Interviewer: What is the target, and where does the binder sit?

Designer: It is a bacterial DUF5615 domain-containing protein, possibly just one domain of it. A nanobody sits against a helical patch and a strand near the C-terminus. All structures and outcomes here are computed predictions, not measurements.

Interviewer: The target sequence is MIKFLADENFNNQIVRGILRQNPDIDLVRVQDVNLSGFDDPTVLDWAAKQERIVLTHDVATMITFAYQRIQVGLSMPGLFEVSRRVPVGLAIEEIILIAECSLEGEWEGQVRFLPLR

The starting nanobody is QVQLVESGGGLVQAGDSLRLSCAASGRTDRIIEMAWFRQAPGKEREFVAAIITEIDITYYADSVRGRFTISKDNAKNTVNLRMNSLKSEDTAIYYCAAGDYLDLKYFSSESEFEYWGQGTQVTVSS

Co-folded model of the target and the binder:
Amino acid sequence: MIKFLADENFNNQIVRGILRQNPDIDLVRVQDVNLSGFDDPTVLDWAAKQERIVLTHDVATMITFAYQRIQVGLSMPGLFEVSRRVPVGLAIEEIILIAECSLEGEWEGQVRFLPLR
Amino acid sequence: QVQLVESGGGLVQAGDSLRLSCAASGRTDRIIEMAWFRQAPGKEREFVAAIITEIDITYYADSVRGRFTISKDNAKNTVNLRMNSLKSEDTAIYYCAAGDYLDLKYFSSESEFEYWGQGTQVTVSS
């Protein structure tokens, strides 16, 4: 099952809703793993070492660092944006579907907007 | 849905310059990469240049590197291709393409782009 890291500003209602609906999903927040206030390269490096897709509301701040990782041969398991305009229920459903239905490594090196459509 | 409209094509002489523009409209808030492809008669469509819309990262096919420049005007949702030192082998229909995801491991392949324009003809006479 796909694992996630929610960045510090990710909507906690989405996090709680995912874990309430499927408590087997491995999702942690930056603040849960002592990464509060750390810069994007550190967060991305930790996520890659943990084989976690990063969830954020704004990928633009992270794309440069994700690209730099790939350029030097480092892993980037995936980087997903959920717009703040996406309804919470839809975000929950989409992330659960991805966690349950994705193949291992399917999102390596990819930057995506959710819902995938 | 995203619509892409190319403009700026035409007939020019070898050595001339030409500027192509691609205007994007519709639901452009999810467009993360834009690119130019071209197709010469009897050939498969080939990659020319791409730009990641939120950062200054550009890619070029070897055949155009140093001659062509891709740029984006974010205020107008427009991507431009400035083509200098044109050669007869640059004759092709040029297509604008846009995608709503990135695969950071690969150069921009056709399969990464969901949205395509109708194309604009560039003809370079010797």

Numbering is sequential along each chain. What does the first trial, R27Y/L102D/Y115R, replace?

Designer: Binder Leu102, in CDR3, touches target Ile63 and Val111 and hydrogen-bonds to Val111 backbone to backbone. Binder Arg27 and Tyr115 make no lasting contact. The variant is far inferior by the score, with no reliable pose. Burying a charge at 102 is the likeliest cost, though the swaps come together.

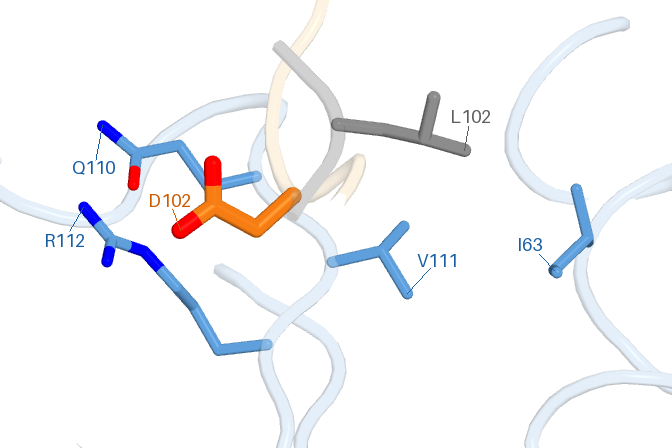
L102D is overlaid on the earlier pose near target Ile63 and Val111, with the old side chain gray, the new orange and the target blue. Here and below, any dashes link polar atoms that lie close in one sampled model; the description keeps to bonds found in a majority of the models.

Interviewer: And I52E/E54P?

Designer: In CDR2, Ile52 rests on target Ile63, and Glu54 on target Ala60. By the score this is far inferior to the incumbent, the best design so far. The pose becomes uncertain. Glutamate may suit that greasy surface poorly, or proline may distort the loop.

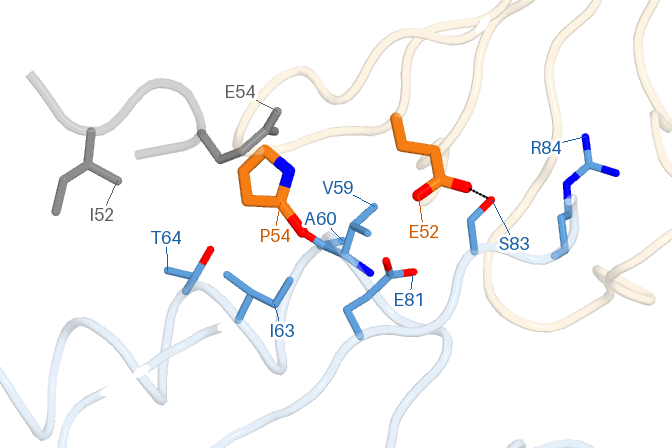
I52E/E54P is shown with target Val59, Ala60, Ile63 and Thr64.

Interviewer: What about K105N?

Designer: Binder Lys105 touches target Ile70 and Glu108, hydrogen-bonding to the latter's backbone. The swap is superior by the score and becomes the incumbent. Asn105 keeps only Ile70, and binder Glu54 now lies near the like-charged target Asp58. These contacts don't explain the gain.

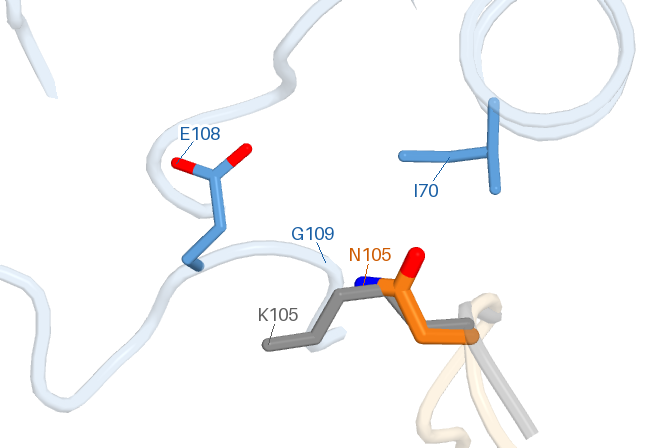
K105N is shown with target Ile70, Glu108 and Gly109.

Interviewer: What happens with D29N/R30F?

Designer: In CDR1, Asp29 has no regular partner, while Arg30 leans on target Phe113 and hydrogen-bonds to the backbones of Phe113 and Pro115. The score puts this pair below the incumbent. The pose shifts, both new residues meet target Arg117, and binder Ile32 and Ile52 leave Ile63. Phenylalanine cannot make arginine's side-chain hydrogen bonds, which may matter.

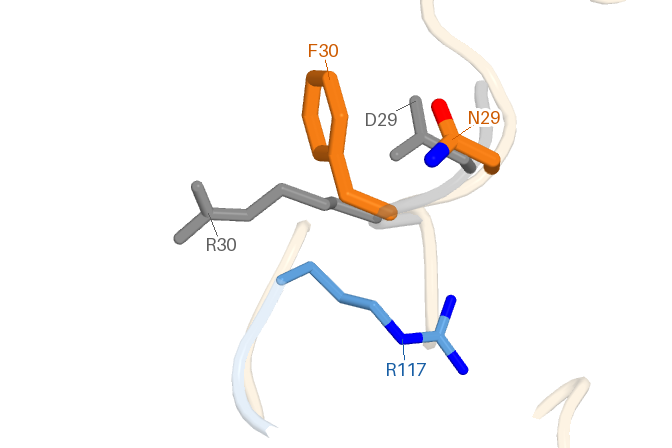
D29N/R30F is shown near target Arg117, with the old binder overlaid on the new pose.

Interviewer: And I57W?

Designer: Binder Ile57 lies against target Tyr67. The result is about level by the score, so the incumbent stays. Tryptophan adds Ile63 and a hydrogen bond to Thr64, but binder Arg30 loses its backbone bonds. Gain and loss may cancel.

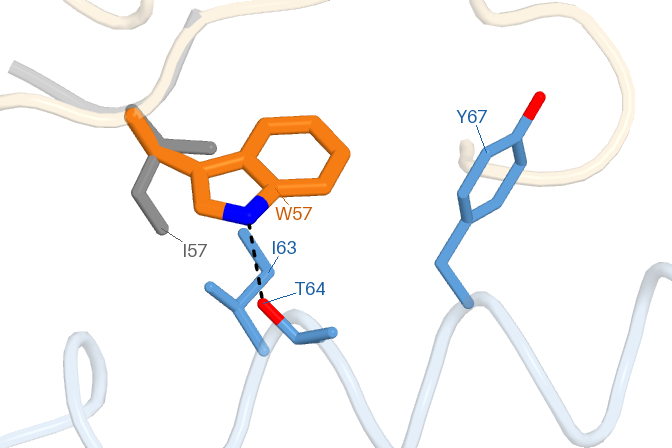
I57W is shown with target Ile63, Thr64 and Tyr67, with the old binder overlaid on the new pose.

Interviewer: How does I55N/L102F fare?

Designer: Binder Ile55 covers target Ile63 and Thr64, and Leu102 meets Ile63 and Val111. This trial is far inferior by the score, and no dependable pose emerges. Asparagine may give up nonpolar packing, while phenylalanine may crowd the strand.

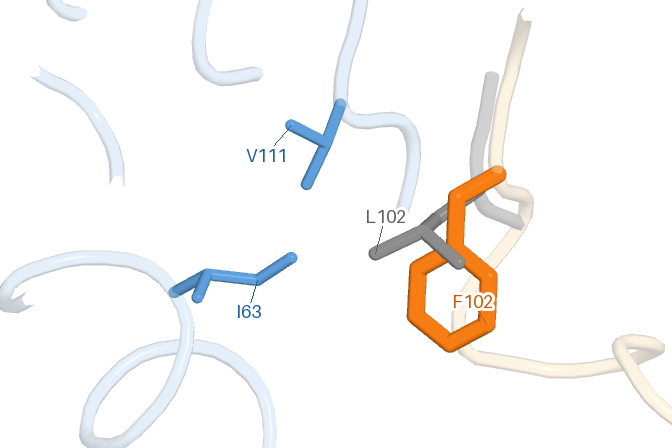
L102F is shown with target Ile63 and Val111.

Interviewer: And R30Y/L102F?

Designer: That replaces the arginine bonded to target Phe113 and Pro115, plus the same leucine. By the score it is far inferior, again without a credible pose. The shared Phe102 is suspect, but it is never tried alone.

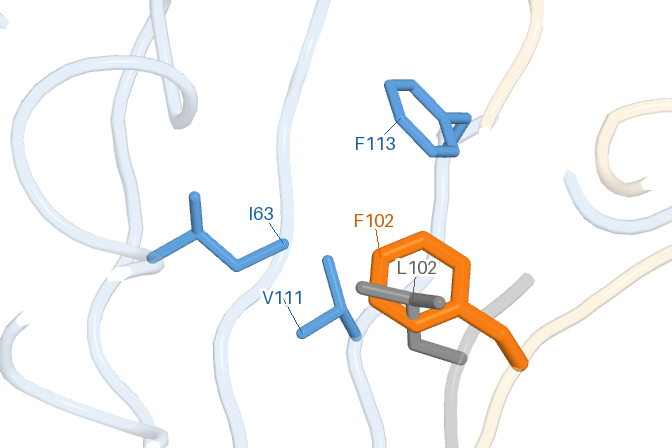
L102F is shown with target Ile63, Val111 and Phe113.

Interviewer: What does I32V/I55L/Y101K change?

Designer: Binder Ile32 touches target Ile63 and Phe113, Ile55 touches Ile63 and Thr64, and Tyr101 lies along Arg112. The combination is inferior by the score. In a shifted pose, Val32 keeps only Phe113, Leu55 moves to Val59 and Phe113, and Lys101 finds no stable partner. Binder Arg30 loses its bonds too. Uncovering Ile63 may hurt, as may putting lysine near Arg112.

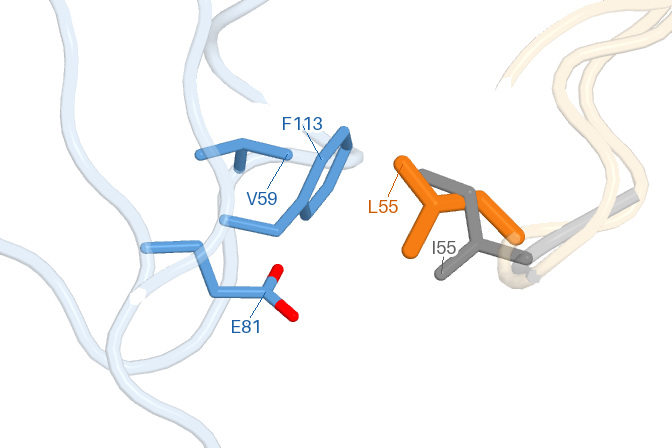
I55L is shown with target Val59, Glu81 and Phe113, with the old binder overlaid on the new pose.

Interviewer: What about D100G?

Designer: Binder Asp100 forms a salt bridge with target Arg117. Replacing it proves inferior by the score. Glycine only grazes Phe113, and binder Arg30 and Asn105 lose packing. The missing charge pair is a plausible cause, along with a floppier CDR3.

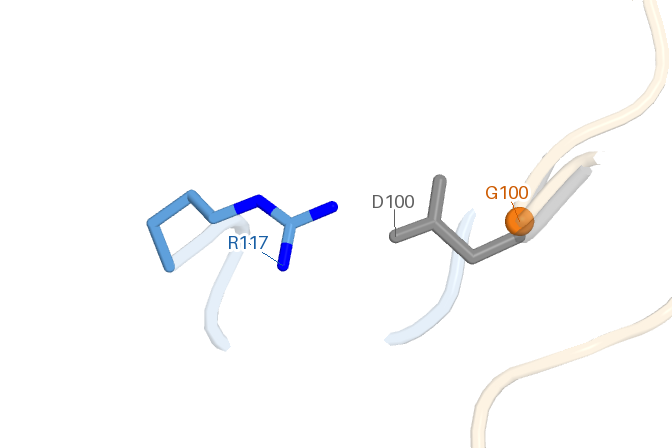
D100G is shown with target Arg117.

Interviewer: And I32A/D103N?

Designer: Binder Ile32 spans target Ile63 and Phe113, and Asp103 touches Gln110. By the score, the pair is inferior. Asn103 retains its contact, but Ala32 loses Ile63, as does binder Ile52. As with valine, a shorter residue at 32 probably leaves that patch underfilled.

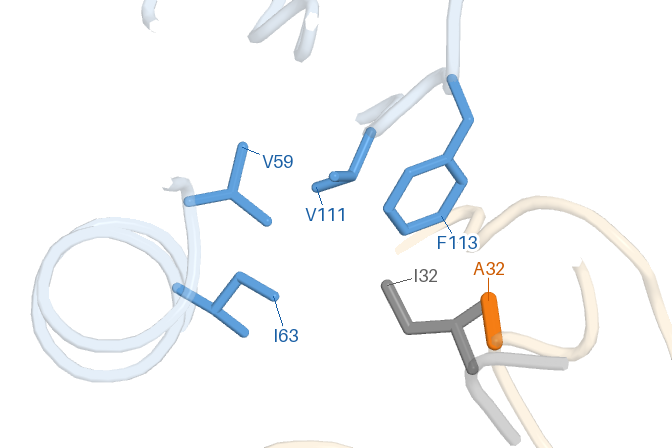
I32A is shown with target Val59, Ile63, Val111 and Phe113.

Interviewer: What does L104F do?

Designer: Binder Leu104 nestles among target Ala66, Tyr67, Ile70 and Val111, with a backbone hydrogen bond to Gly109. The score is essentially unchanged, and the incumbent stands. The ring keeps those partners and reaches Met76, while binder Asn105 loses Ile70. The pocket seems to accept either hydrophobic residue.

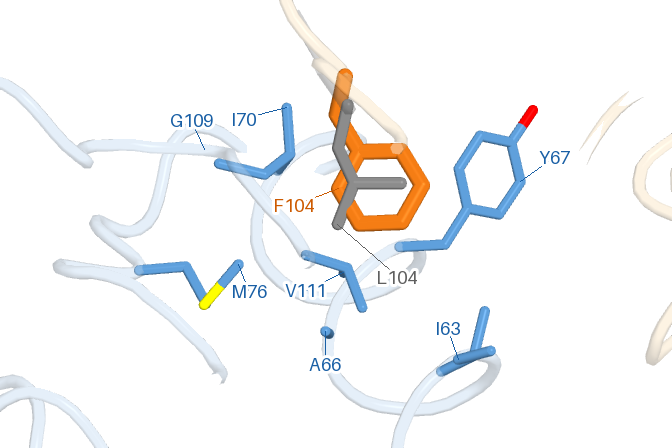
L104F is shown with target Ala66, Tyr67, Ile70, Met76 and Val111.

Interviewer: And E54M/D103N/L104F?

Designer: Binder Glu54 sits near target Asp58, Asp103 touches Gln110, and Leu104 fills that pocket. This set is superior by the score, and all three swaps carry forward. Met54 lies across target Val59, Ala60, Ile63 and Phe113. Asn103 keeps Gln110, and Phe104 again reaches Met76. Since L104F alone is neutral, trading charge repulsion for nonpolar packing at 54 is an appealing explanation, though that swap is not isolated.

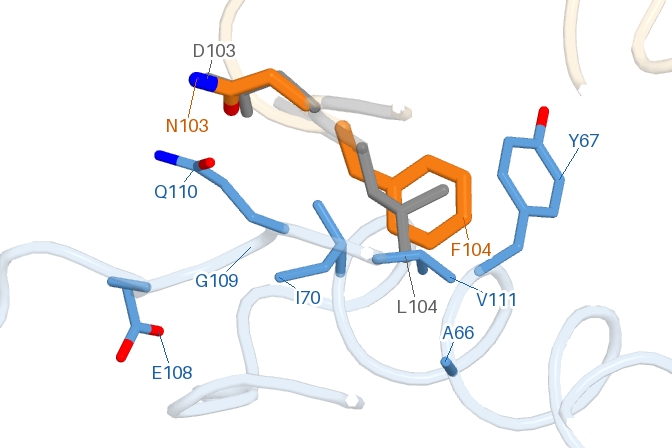
D103N and L104F are shown with target Tyr67, Ile70, Gln110 and Val111.

Interviewer: What comes of I55D/L102Q?

Designer: Binder Ile55 covers target Ile63 and Thr64, and Leu102 touches and hydrogen-bonds to Val111. The outcome is far inferior by the score, with no trustworthy pose. Both swaps put polar groups against largely nonpolar surface, where shedding water is probably costly.

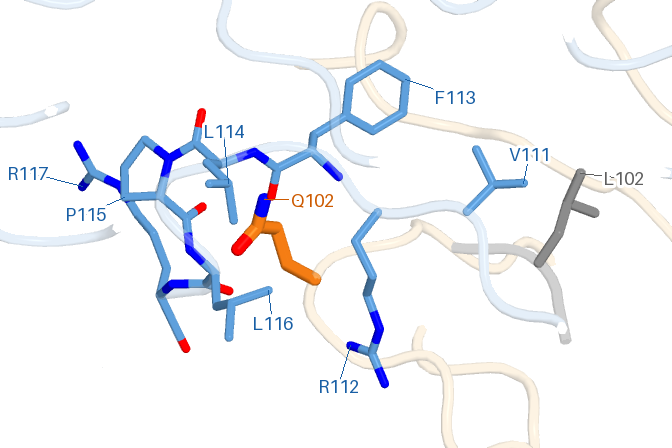
L102Q is overlaid on the earlier pose near target Val111, Arg112 and Phe113.

Interviewer: And L102V/Y106K?

Designer: Leu102 pairs with target Val111, while binder Tyr106 has no persistent contact. By the score this is superior, and it becomes the incumbent. Val102 preserves the packing and backbone bond, and Lys106 stays free. Binder Phe104 trades Met76 for Ile63, and Asn105 packs on Ile70. Compact, strand-favoring valine may help the loop settle, although Lys106 could contribute.

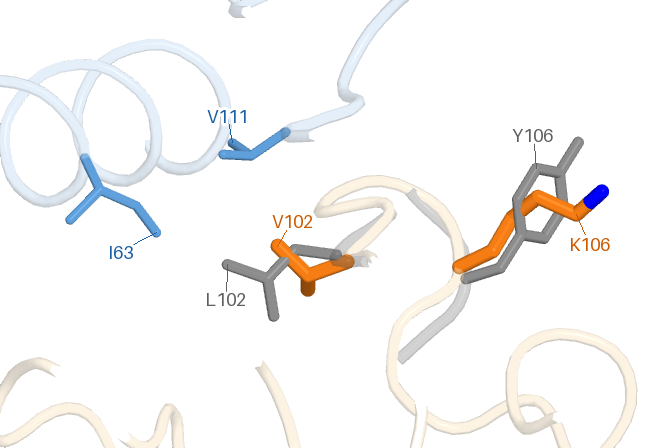
L102V/Y106K is shown with target Ile63 and Val111.

Interviewer: What about Y101F/F104N?

Designer: Binder Tyr101 lies along target Arg112, and Phe104 fills the pocket between helix and strand. The variant is far inferior by the score, and its pose is unresolved. A small polar residue in that pocket seems likelier to blame than tyrosine's lost hydroxyl.

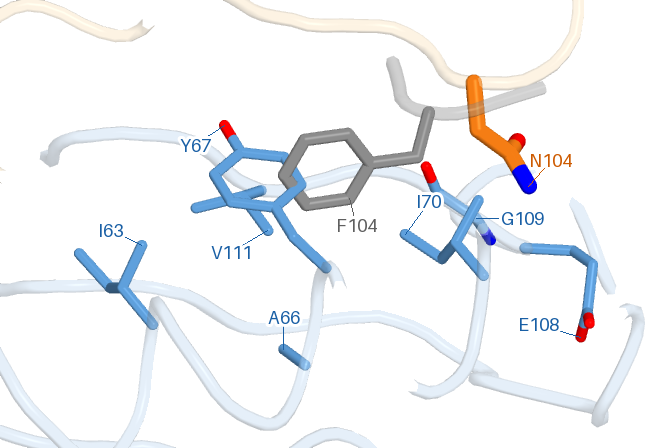
F104N is shown with target Ile63, Ala66, Tyr67, Ile70 and Val111.

Interviewer: Which design is best overall?

Designer: The one carrying E54M/L102V/D103N/L104F/K105N/Y106K. It is far superior to the start by the score, with a confidently predicted interface.

Its sequence is QVQLVESGGGLVQAGDSLRLSCAASGRTDRIIEMAWFRQAPGKEREFVAAIITMIDITYYADSVRGRFTISKDNAKNTVNLRMNSLKSEDTAIYYCAAGDYVNFNKFSSESEFEYWGQGTQVTVSS

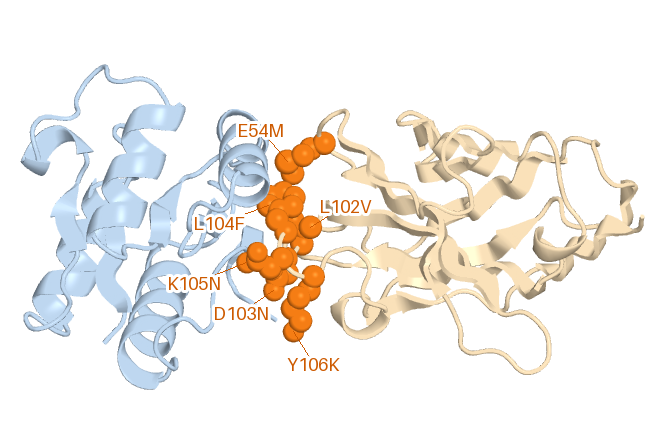
The final complex shows the target in pale blue, the binder in pale orange and the changed side chains as orange spheres.

Interviewer: So what does this target want from a binder?

Designer: The predictions favor CDR3 backbone bonds to target Val111 and Gly109, with a compact aliphatic residue at binder 102 and leucine or phenylalanine at 104. They favor nonpolar cover around target Ile63 and Phe113, from binder Ile32, Met54 and Ile55. At the edges, they favor binder Arg30 bonding to the target backbone, Tyr101 beside Arg112, asparagine at 105, and an acidic partner for Arg117, which is binder Glu114 in the final model. They argue against losing Asp100 and, from combined swaps only, against shrinking 32, an aromatic at 30 or 102, and polar residues at 52, 55, 102 or 104.